Shaping an antibody against an InsJ-like helix-turn-helix domain

A glutamine on one of the target's helices takes hydrogen bonds from two antibody loops at once, with tyrosines and greasy side chains nearby. The target is the helix-turn-helix domain-containing protein from Bacillaceae that resembles InsJ of insertion element IS150, and the binder is an antibody Fv.

The target sequence is: MVKFTLEQKINGVKQYLSGVEGHRIIAERIGVHSSVFLNWIKQYELHGNEAFLKRYTNYSVQYKLDVLNYMNDNGTSINETAAIFNIPSPSRVREWLKAFDSGGIDALLFHHVSLLY

The starting antibody is: VH: EVQLQESGPSLVKPSQTLSLTCSVTGDSIIGNTWSWIRKFPGNKLEYMGYIFNPGVASYHPSLKSRISITRDTSKNQYYLQLNSVTTEDTATYYCASSSGDVWGAGTTVTVSS VL: DIVLTQSPATLSVTPGDSVSLSCRASQSVRSVLHWYQQKSHESPRLLIKYATYRESGIPSRFSGSGSGTDFTLSINSVETEDFGMYFCQQVYSSPHTFGGGTKLEIK

Predicted complex (target, then binder):
Amino acid sequence: MVKFTLEQKINGVKQYLSGVEGHRIIAERIGVHSSVFLNWIKQYELHGNEAFLKRYTNYSVQYKLDVLNYMNDNGTSINETAAIFNIPSPSRVREWLKAFDSGGIDALLFHHVSLLY
Amino acid sequence: EVQLQESGPSLVKPSQTLSLTCSVTGDSIIGNTWSWIRKFPGNKLEYMGYIFNPGVASYHPSLKSRISITRDTSKNQYYLQLNSVTTEDTATYYCASSSGDVWGAGTTVTVSS
Amino acid sequence: DIVLTQSPATLSVTPGDSVSLSCRASQSVRSVLHWYQQKSHESPRLLIKYATYRESGIPSRFSGSGSGTDFTLSINSVETEDFGMYFCQQVYSSPHTFGGGTKLEIK
């Protein structure tokens, strides 16, 4: 799994926003899939300098529910929804959806119980 | 301990814009959803909407054409704007966490000529 | 919009009575429903979250039950400080909606 720093993501998006090169050329040069790079662009356009911050990984249960409800009401994909909510990893949204669909609110409330041993 | 405090005018004239501020202390507003709720005379509560990011909010459909909820993470504040108010917007306005565990004290706004 | 219908609108009781307050949703909210108490001149106070989970600091005489469309707040042996308004709120689907409230008053 290739990880990109905050600076690498912002620098790539700013190169795109300068208007000189298309997103595919920039994504290829960075070494990221173009669909992932398009998600970075959308995140930055929505959130500016707050894009890609990782200081919040402990989302409230209600925040998770609001994310899932927004996705259902607006028909957005998991990737689109993660970008809209400024969630760095779309897999987080997928995990919340799977947990709620299979175990309801209890799964979201106690999602990390298995991690406590 | 998380605390919320509403501030803004107590009197607004019809057709004007109501603007309120919620100041949050004790935690960052990032990573949570933050709500505006109002209580009308007669003890009826209305959930107005919530915000989680600067450009992304969800609003009650009846208010969608005239409401705006925004935030400023550098000030740890979020805001309510309600355009084109009428006397029917007279209420006590609360800011609250969307989970409902923390509420501001409320601010009463009267819309009157 | 999901409509929450609370009954009764007013409930007159003597301290020591046990009571049940009803909240009925127009469609399933699964268990994503909260109960609040609001006394005169105070902010709402969260009592029960997600239908059955009592909020920290809430006396054990308060309990919640139900799922889907039918929910109950029970108060075992009402105390004088319990009089006031009680609201349910669904936070399952936008727009989040409140019930019309039940007034608990002294007989």

HC and LC mark the antibody's heavy and light chains, and unmarked residues belong to the target. Numbering is sequential along each chain. All structures and binding effects here are computed, not measured, and may be mistaken. Each design is compared with the parent sequence, the best one so far.

What does HC G31L do in CDR-H1? The modelled interaction gets weaker. The glycine only grazes Y56, Y59, S60 and Y63, and the leucine design has no reliable pose to explain the loss.

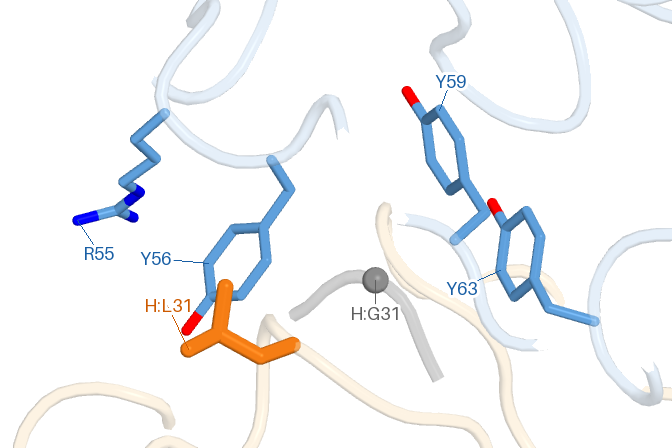
HC G31L near target R55, Y56, Y59 and Y63, with the old side chain gray, the new one orange and target residues blue. Only one of the repeated predictions is pictured each time, with dashes for its possible hydrogen bonds; the text follows the consensus of the predictions, so the two can differ.

How about HC S99Y in CDR-H3 together with LC S94K in CDR-L3? The pair brings a large predicted loss. The serines lie lightly against Q62 and D73, respectively. Their longer replacements may not fit, but the pose is uncertain and neither can be blamed alone.

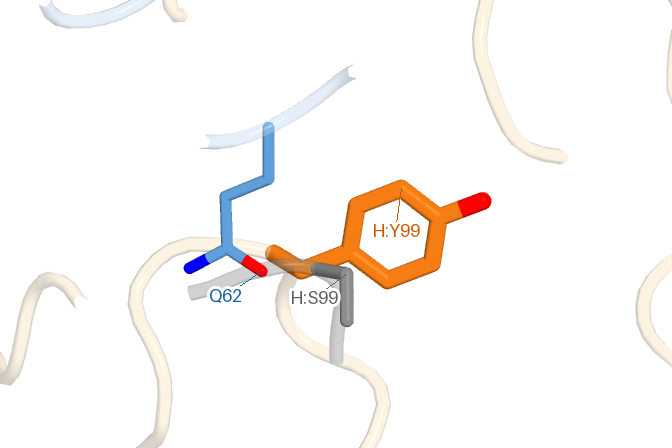
HC S99Y beside target Q62.

What happens with LC R30L in CDR-L1? It is predicted to be very damaging. The arginine packs against F100, while the leucine design cannot be placed with confidence. Leucine is greasy, but perhaps lacks the reach or charge that suits this ring.

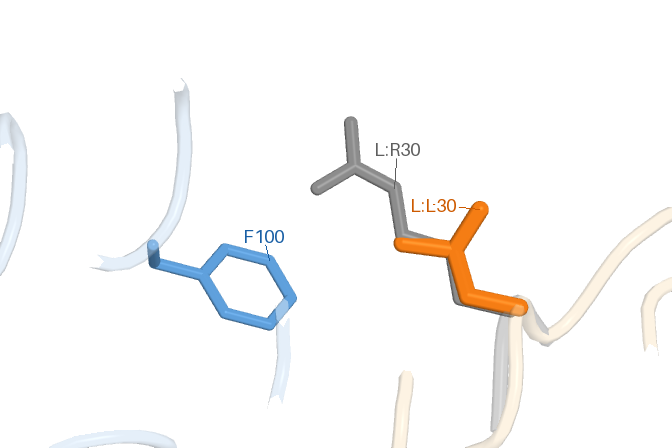
LC R30L beside target F100.

And HC N53S in CDR-H2? Here the prediction is a loss. The asparagine rests on H47 and hydrogen-bonds to the backbone of I84 and F85. Serine may be too short to do this, though its design yields no dependable pose.

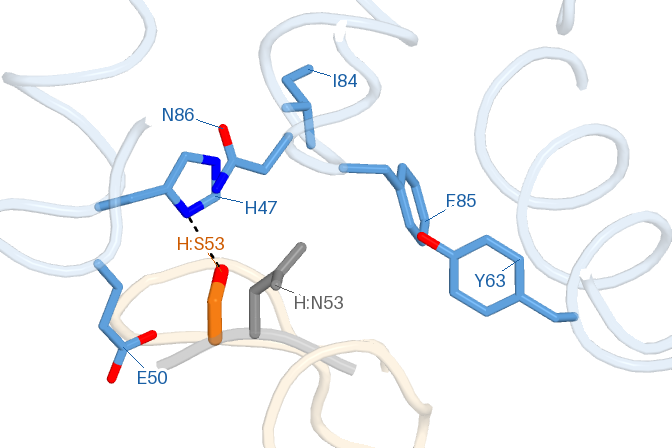
HC N53S near target H47, I84 and F85.

What follows from LC Y50F in CDR-L2? The modelled interaction weakens. The tyrosine lies against V61, L65, I105 and L109 and hydrogen-bonds to Q62. The new pose is uncertain, but phenylalanine lacks only the hydroxyl, which suggests that this polar tip matters.

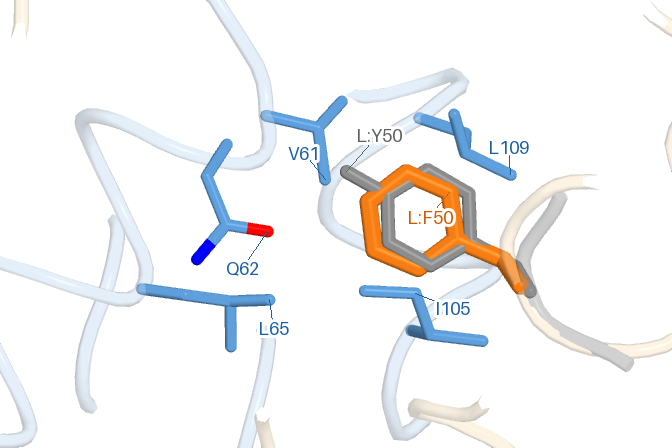
LC Y50F among target V61, Q62, L65, I105 and L109.

How does HC I29T fare in CDR-H1? It is predicted to be advantageous, and enters the parent sequence. The isoleucine makes no lasting contact, and the threonine just brushes Y56, T57 and N58. However, HC I30 now packs against Y59 and S60, and HC G31 gains a backbone hydrogen bond with N58. The smaller residue probably lets the loop settle against the target.

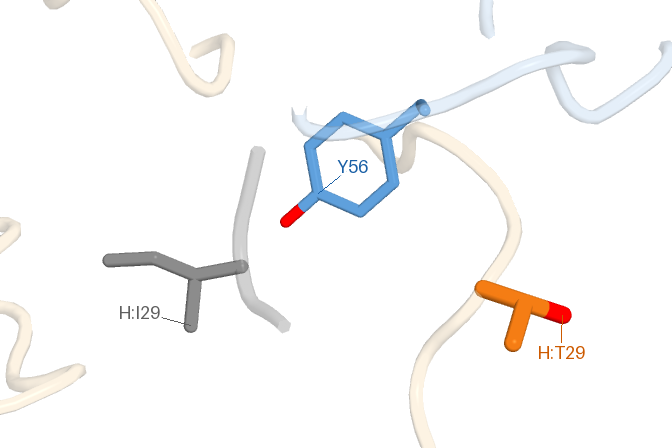
HC I29T near target Y56.

What about HC G31Y in the same loop? This is a predicted gain, and it is carried forward. The glycine's backbone bonds with N58 and S60 survive. The tyrosine adds packing against R55, Y56, Y59 and Y63, plus hydrogen bonds to S60 and the backbone of Y56, although HC N53 loses touch with Y56. A flat ring seems to suit this aromatic patch. Leucine was tried before HC I29T, so that comparison is imperfect.

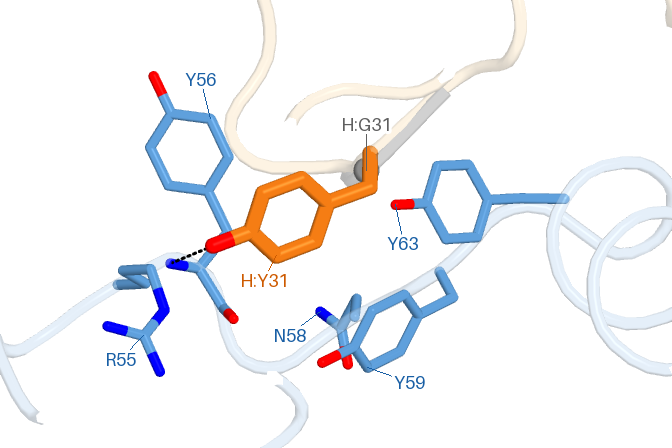
HC G31Y among target R55, Y56, N58, Y59 and Y63.

Where does LC S31G in CDR-L1 lead? It is predicted to be tolerated, with essentially no change, and is not kept. The serine only skims I105 and the glycine makes no regular contact, so there seems little to lose.

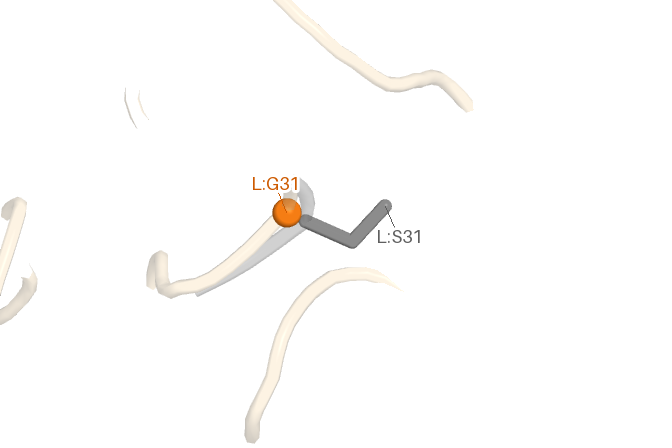
LC S31G, with no target residue close enough to show.

What if HC V56W in CDR-H2 accompanies LC S31G? The modelled interaction gets weaker. The valine touches both Y70 and F85, whereas the tryptophan keeps only Y70. LC 31 still skims I105, and LC V32 loses L65. Since LC S31G alone is neutral, the tryptophan is the likelier cause in this setting.

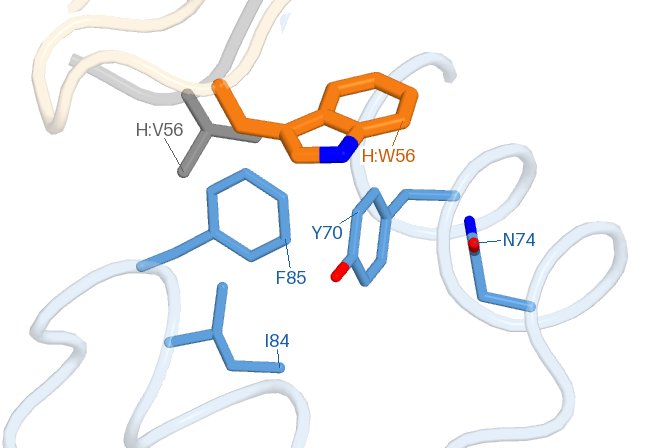
HC V56W near target Y70, N74, I84 and F85.

What comes of HC S99H in CDR-H3? A large loss is predicted. The serine grazes S60 and Q62, while the histidine packs against Q62 and D66 and hydrogen-bonds to D66. Other contacts appear too, but HC I30 loses N58, Y59 and S60. Extra bulk here may shift the antibody at the expense of CDR-H1.

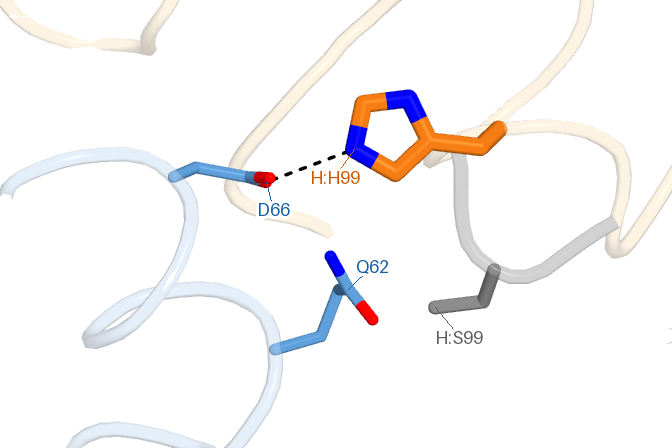
HC S99H beside target Q62 and D66.

What does HC T29S do in CDR-H1? It makes the modelled interaction much weaker. In the present parent sequence the threonine packs against Y56, which the serine hardly reaches, and HC I30 again loses its hold. Threonine's methyl group may help seat the loop, making it a better size than either serine or isoleucine.

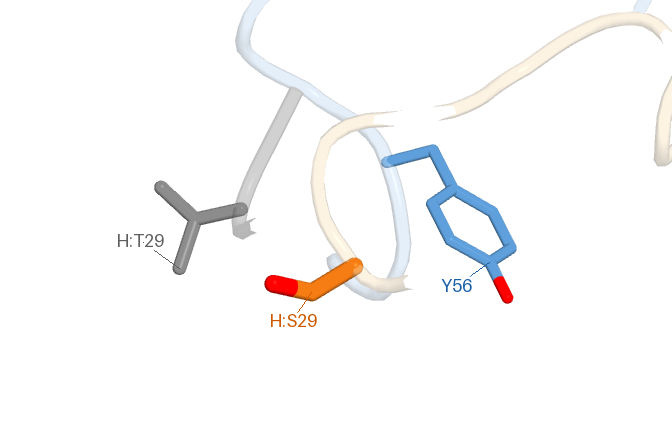
HC T29S beside target Y56.

How does HC Y31W compare? It is predicted to be tolerated but no better, so tyrosine stays. Tryptophan retains the backbone bonds and the packing against R55, Y59 and Y63, trading Y56 for T57. Either ring appears able to cover this patch.

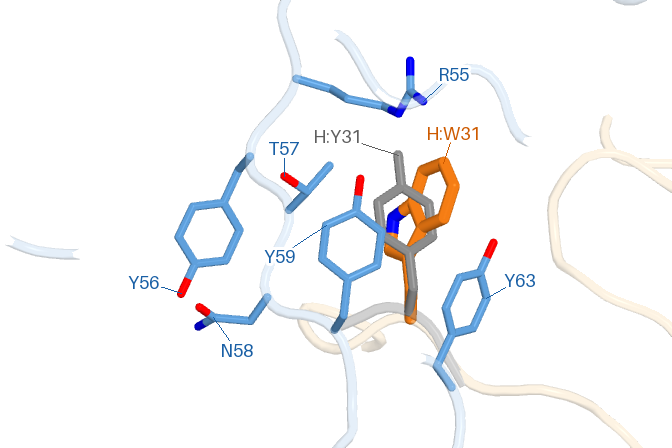
HC Y31W among target R55, Y56, T57, N58, Y59 and Y63.

What about LC V91S in CDR-L3? The substitution is predicted to be highly damaging. Both residues bond to Q62 through their backbone, but serine exchanges valine's packing for another hydrogen bond, and the HC I30 contacts vanish. Nonpolar support for Q62 may be worth more than the added bond.

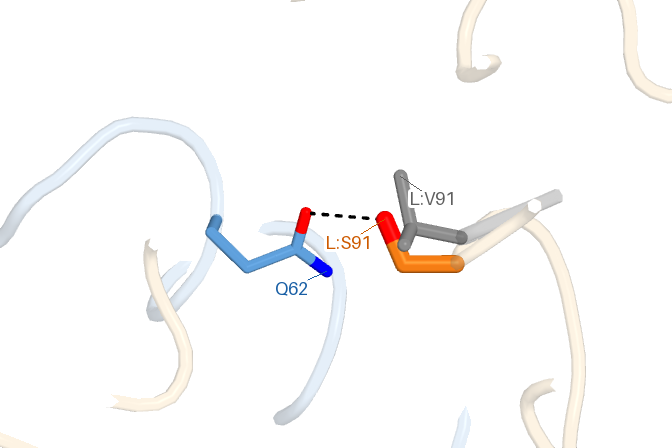
LC V91S beside target Q62.

What happens with HC S28L in CDR-H1? The predicted loss is large. Neither residue holds a contact with the target, so direct contacts do not explain it. HC I30 loses N58, Y59 and S60, hinting at a changed loop shape, though distant substitutions cause that same change.

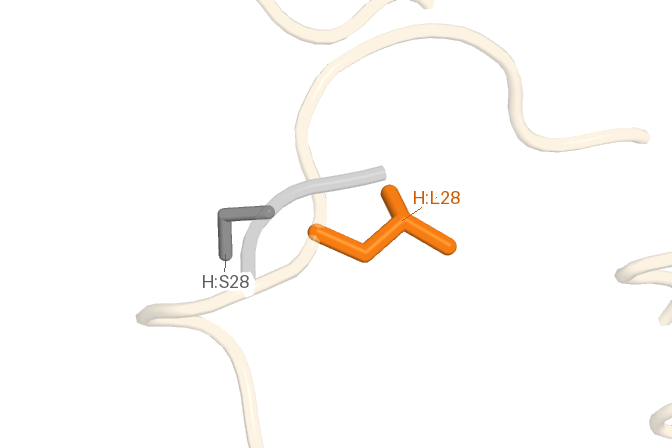
HC S28L, with no target residue close enough to show.

And LC V91F, back in CDR-L3? The modelled interaction becomes far weaker. Phenylalanine packs against Q62 and L65, but its backbone bonds to N69 instead of Q62. LC S94 gains a bond to D73 while HC I30 loses its packing. Taken with the serine result, this suggests a spot suited to a small hydrophobic side chain.

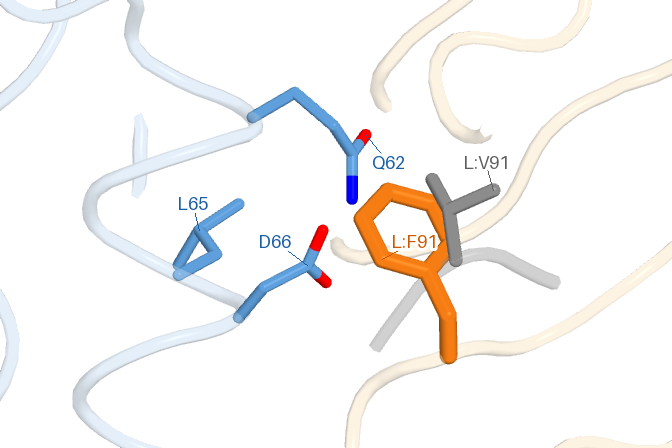
LC V91F near target Q62, L65 and D66.

How does LC Y53I fare in CDR-L2? It brings a large predicted loss. The tyrosine hydrogen-bonds to D106 and covers L109 and F110, whereas isoleucine only brushes L109. HC T33 also stops packing against D66. This surface appears to need both the ring and its hydroxyl.

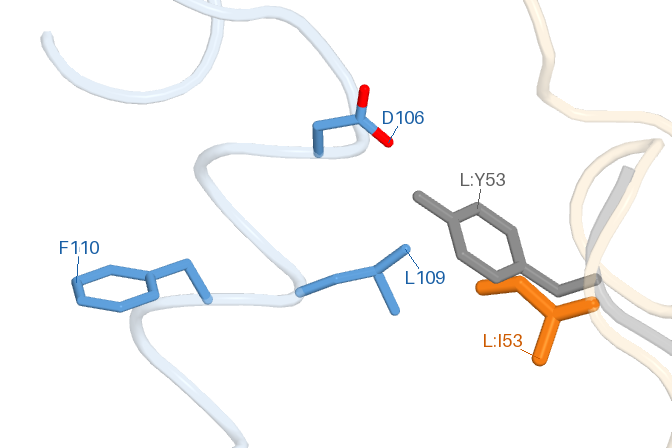
LC Y53I near target D106, L109 and F110.

What do HC P54V and HC V56W do together in CDR-H2? They are predicted to be advantageous, and both are kept. The proline touches F85, and its valine replacement touches H47 as well. The tryptophan again keeps Y70 and gives up F85. Elsewhere, HC T33 packs against Y63, HC N53 hydrogen-bonds to it and HC S28 reaches Y56, while LC H96 loses a bond to D66. Removing proline may help the loop accommodate the previously unfavorable tryptophan, but HC P54V is never tested alone, so the gain belongs to the pair.

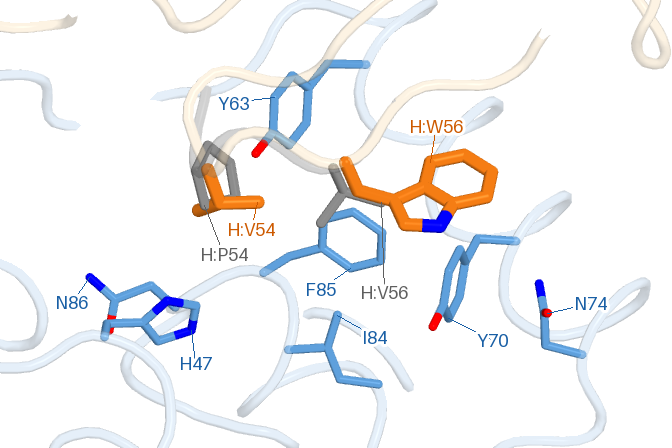
HC P54V and HC V56W near target H47, Y63, Y70, I84 and F85.

The best design overall thus carries HC I29T, G31Y, P54V and V56W. Its pose is modelled with confidence, and its predicted interaction is far stronger than the starting antibody's.

Its sequence is: VH: EVQLQESGPSLVKPSQTLSLTCSVTGDSTIYNTWSWIRKFPGNKLEYMGYIFNVGWASYHPSLKSRISITRDTSKNQYYLQLNSVTTEDTATYYCASSSGDVWGAGTTVTVSS VL: DIVLTQSPATLSVTPGDSVSLSCRASQSVRSVLHWYQQKSHESPRLLIKYATYRESGIPSRFSGSGSGTDFTLSINSVETEDFGMYFCQQVYSSPHTFGGGTKLEIK

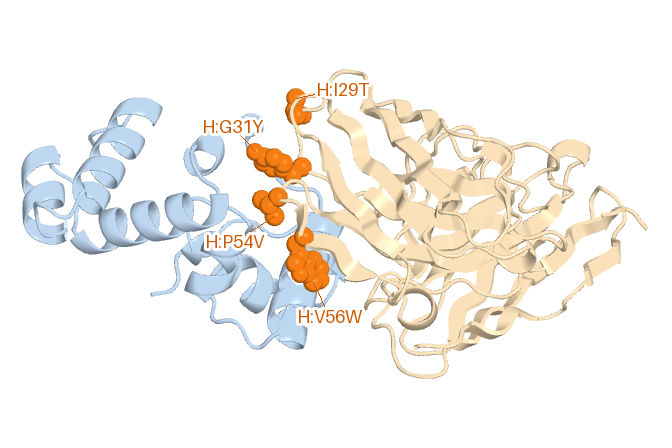
The final complex, with the target pale blue, the antibody pale orange and the changed side chains as orange spheres.

So what does this target want from a binder? The predictions favor a CDR-H1 seated against the stretch from Y56 to S60, with threonine at HC 29, HC I30 packed against the target, and tyrosine or tryptophan at HC 31. They favor CDR-H2 covering H47, Y63, Y70 and F85, with HC N53 retained and HC V54 and HC W56 as a pair. HC T33 and HC F52 also meet Y63 and D66, and HC R71 forms a salt bridge with E50, though these go untested.

On the light chain, the predictions favor the long LC R30 at F100, the compact LC V91 against Q62, and tyrosines at LC 50 and LC 53, whose rings cover hydrophobic residues while their hydroxyls can reach Q62 and D106. They disfavor added bulk at HC 28 and HC 99, leucine at HC 31 in the original loop, and local contacts gained at the cost of the CDR-H1 fit.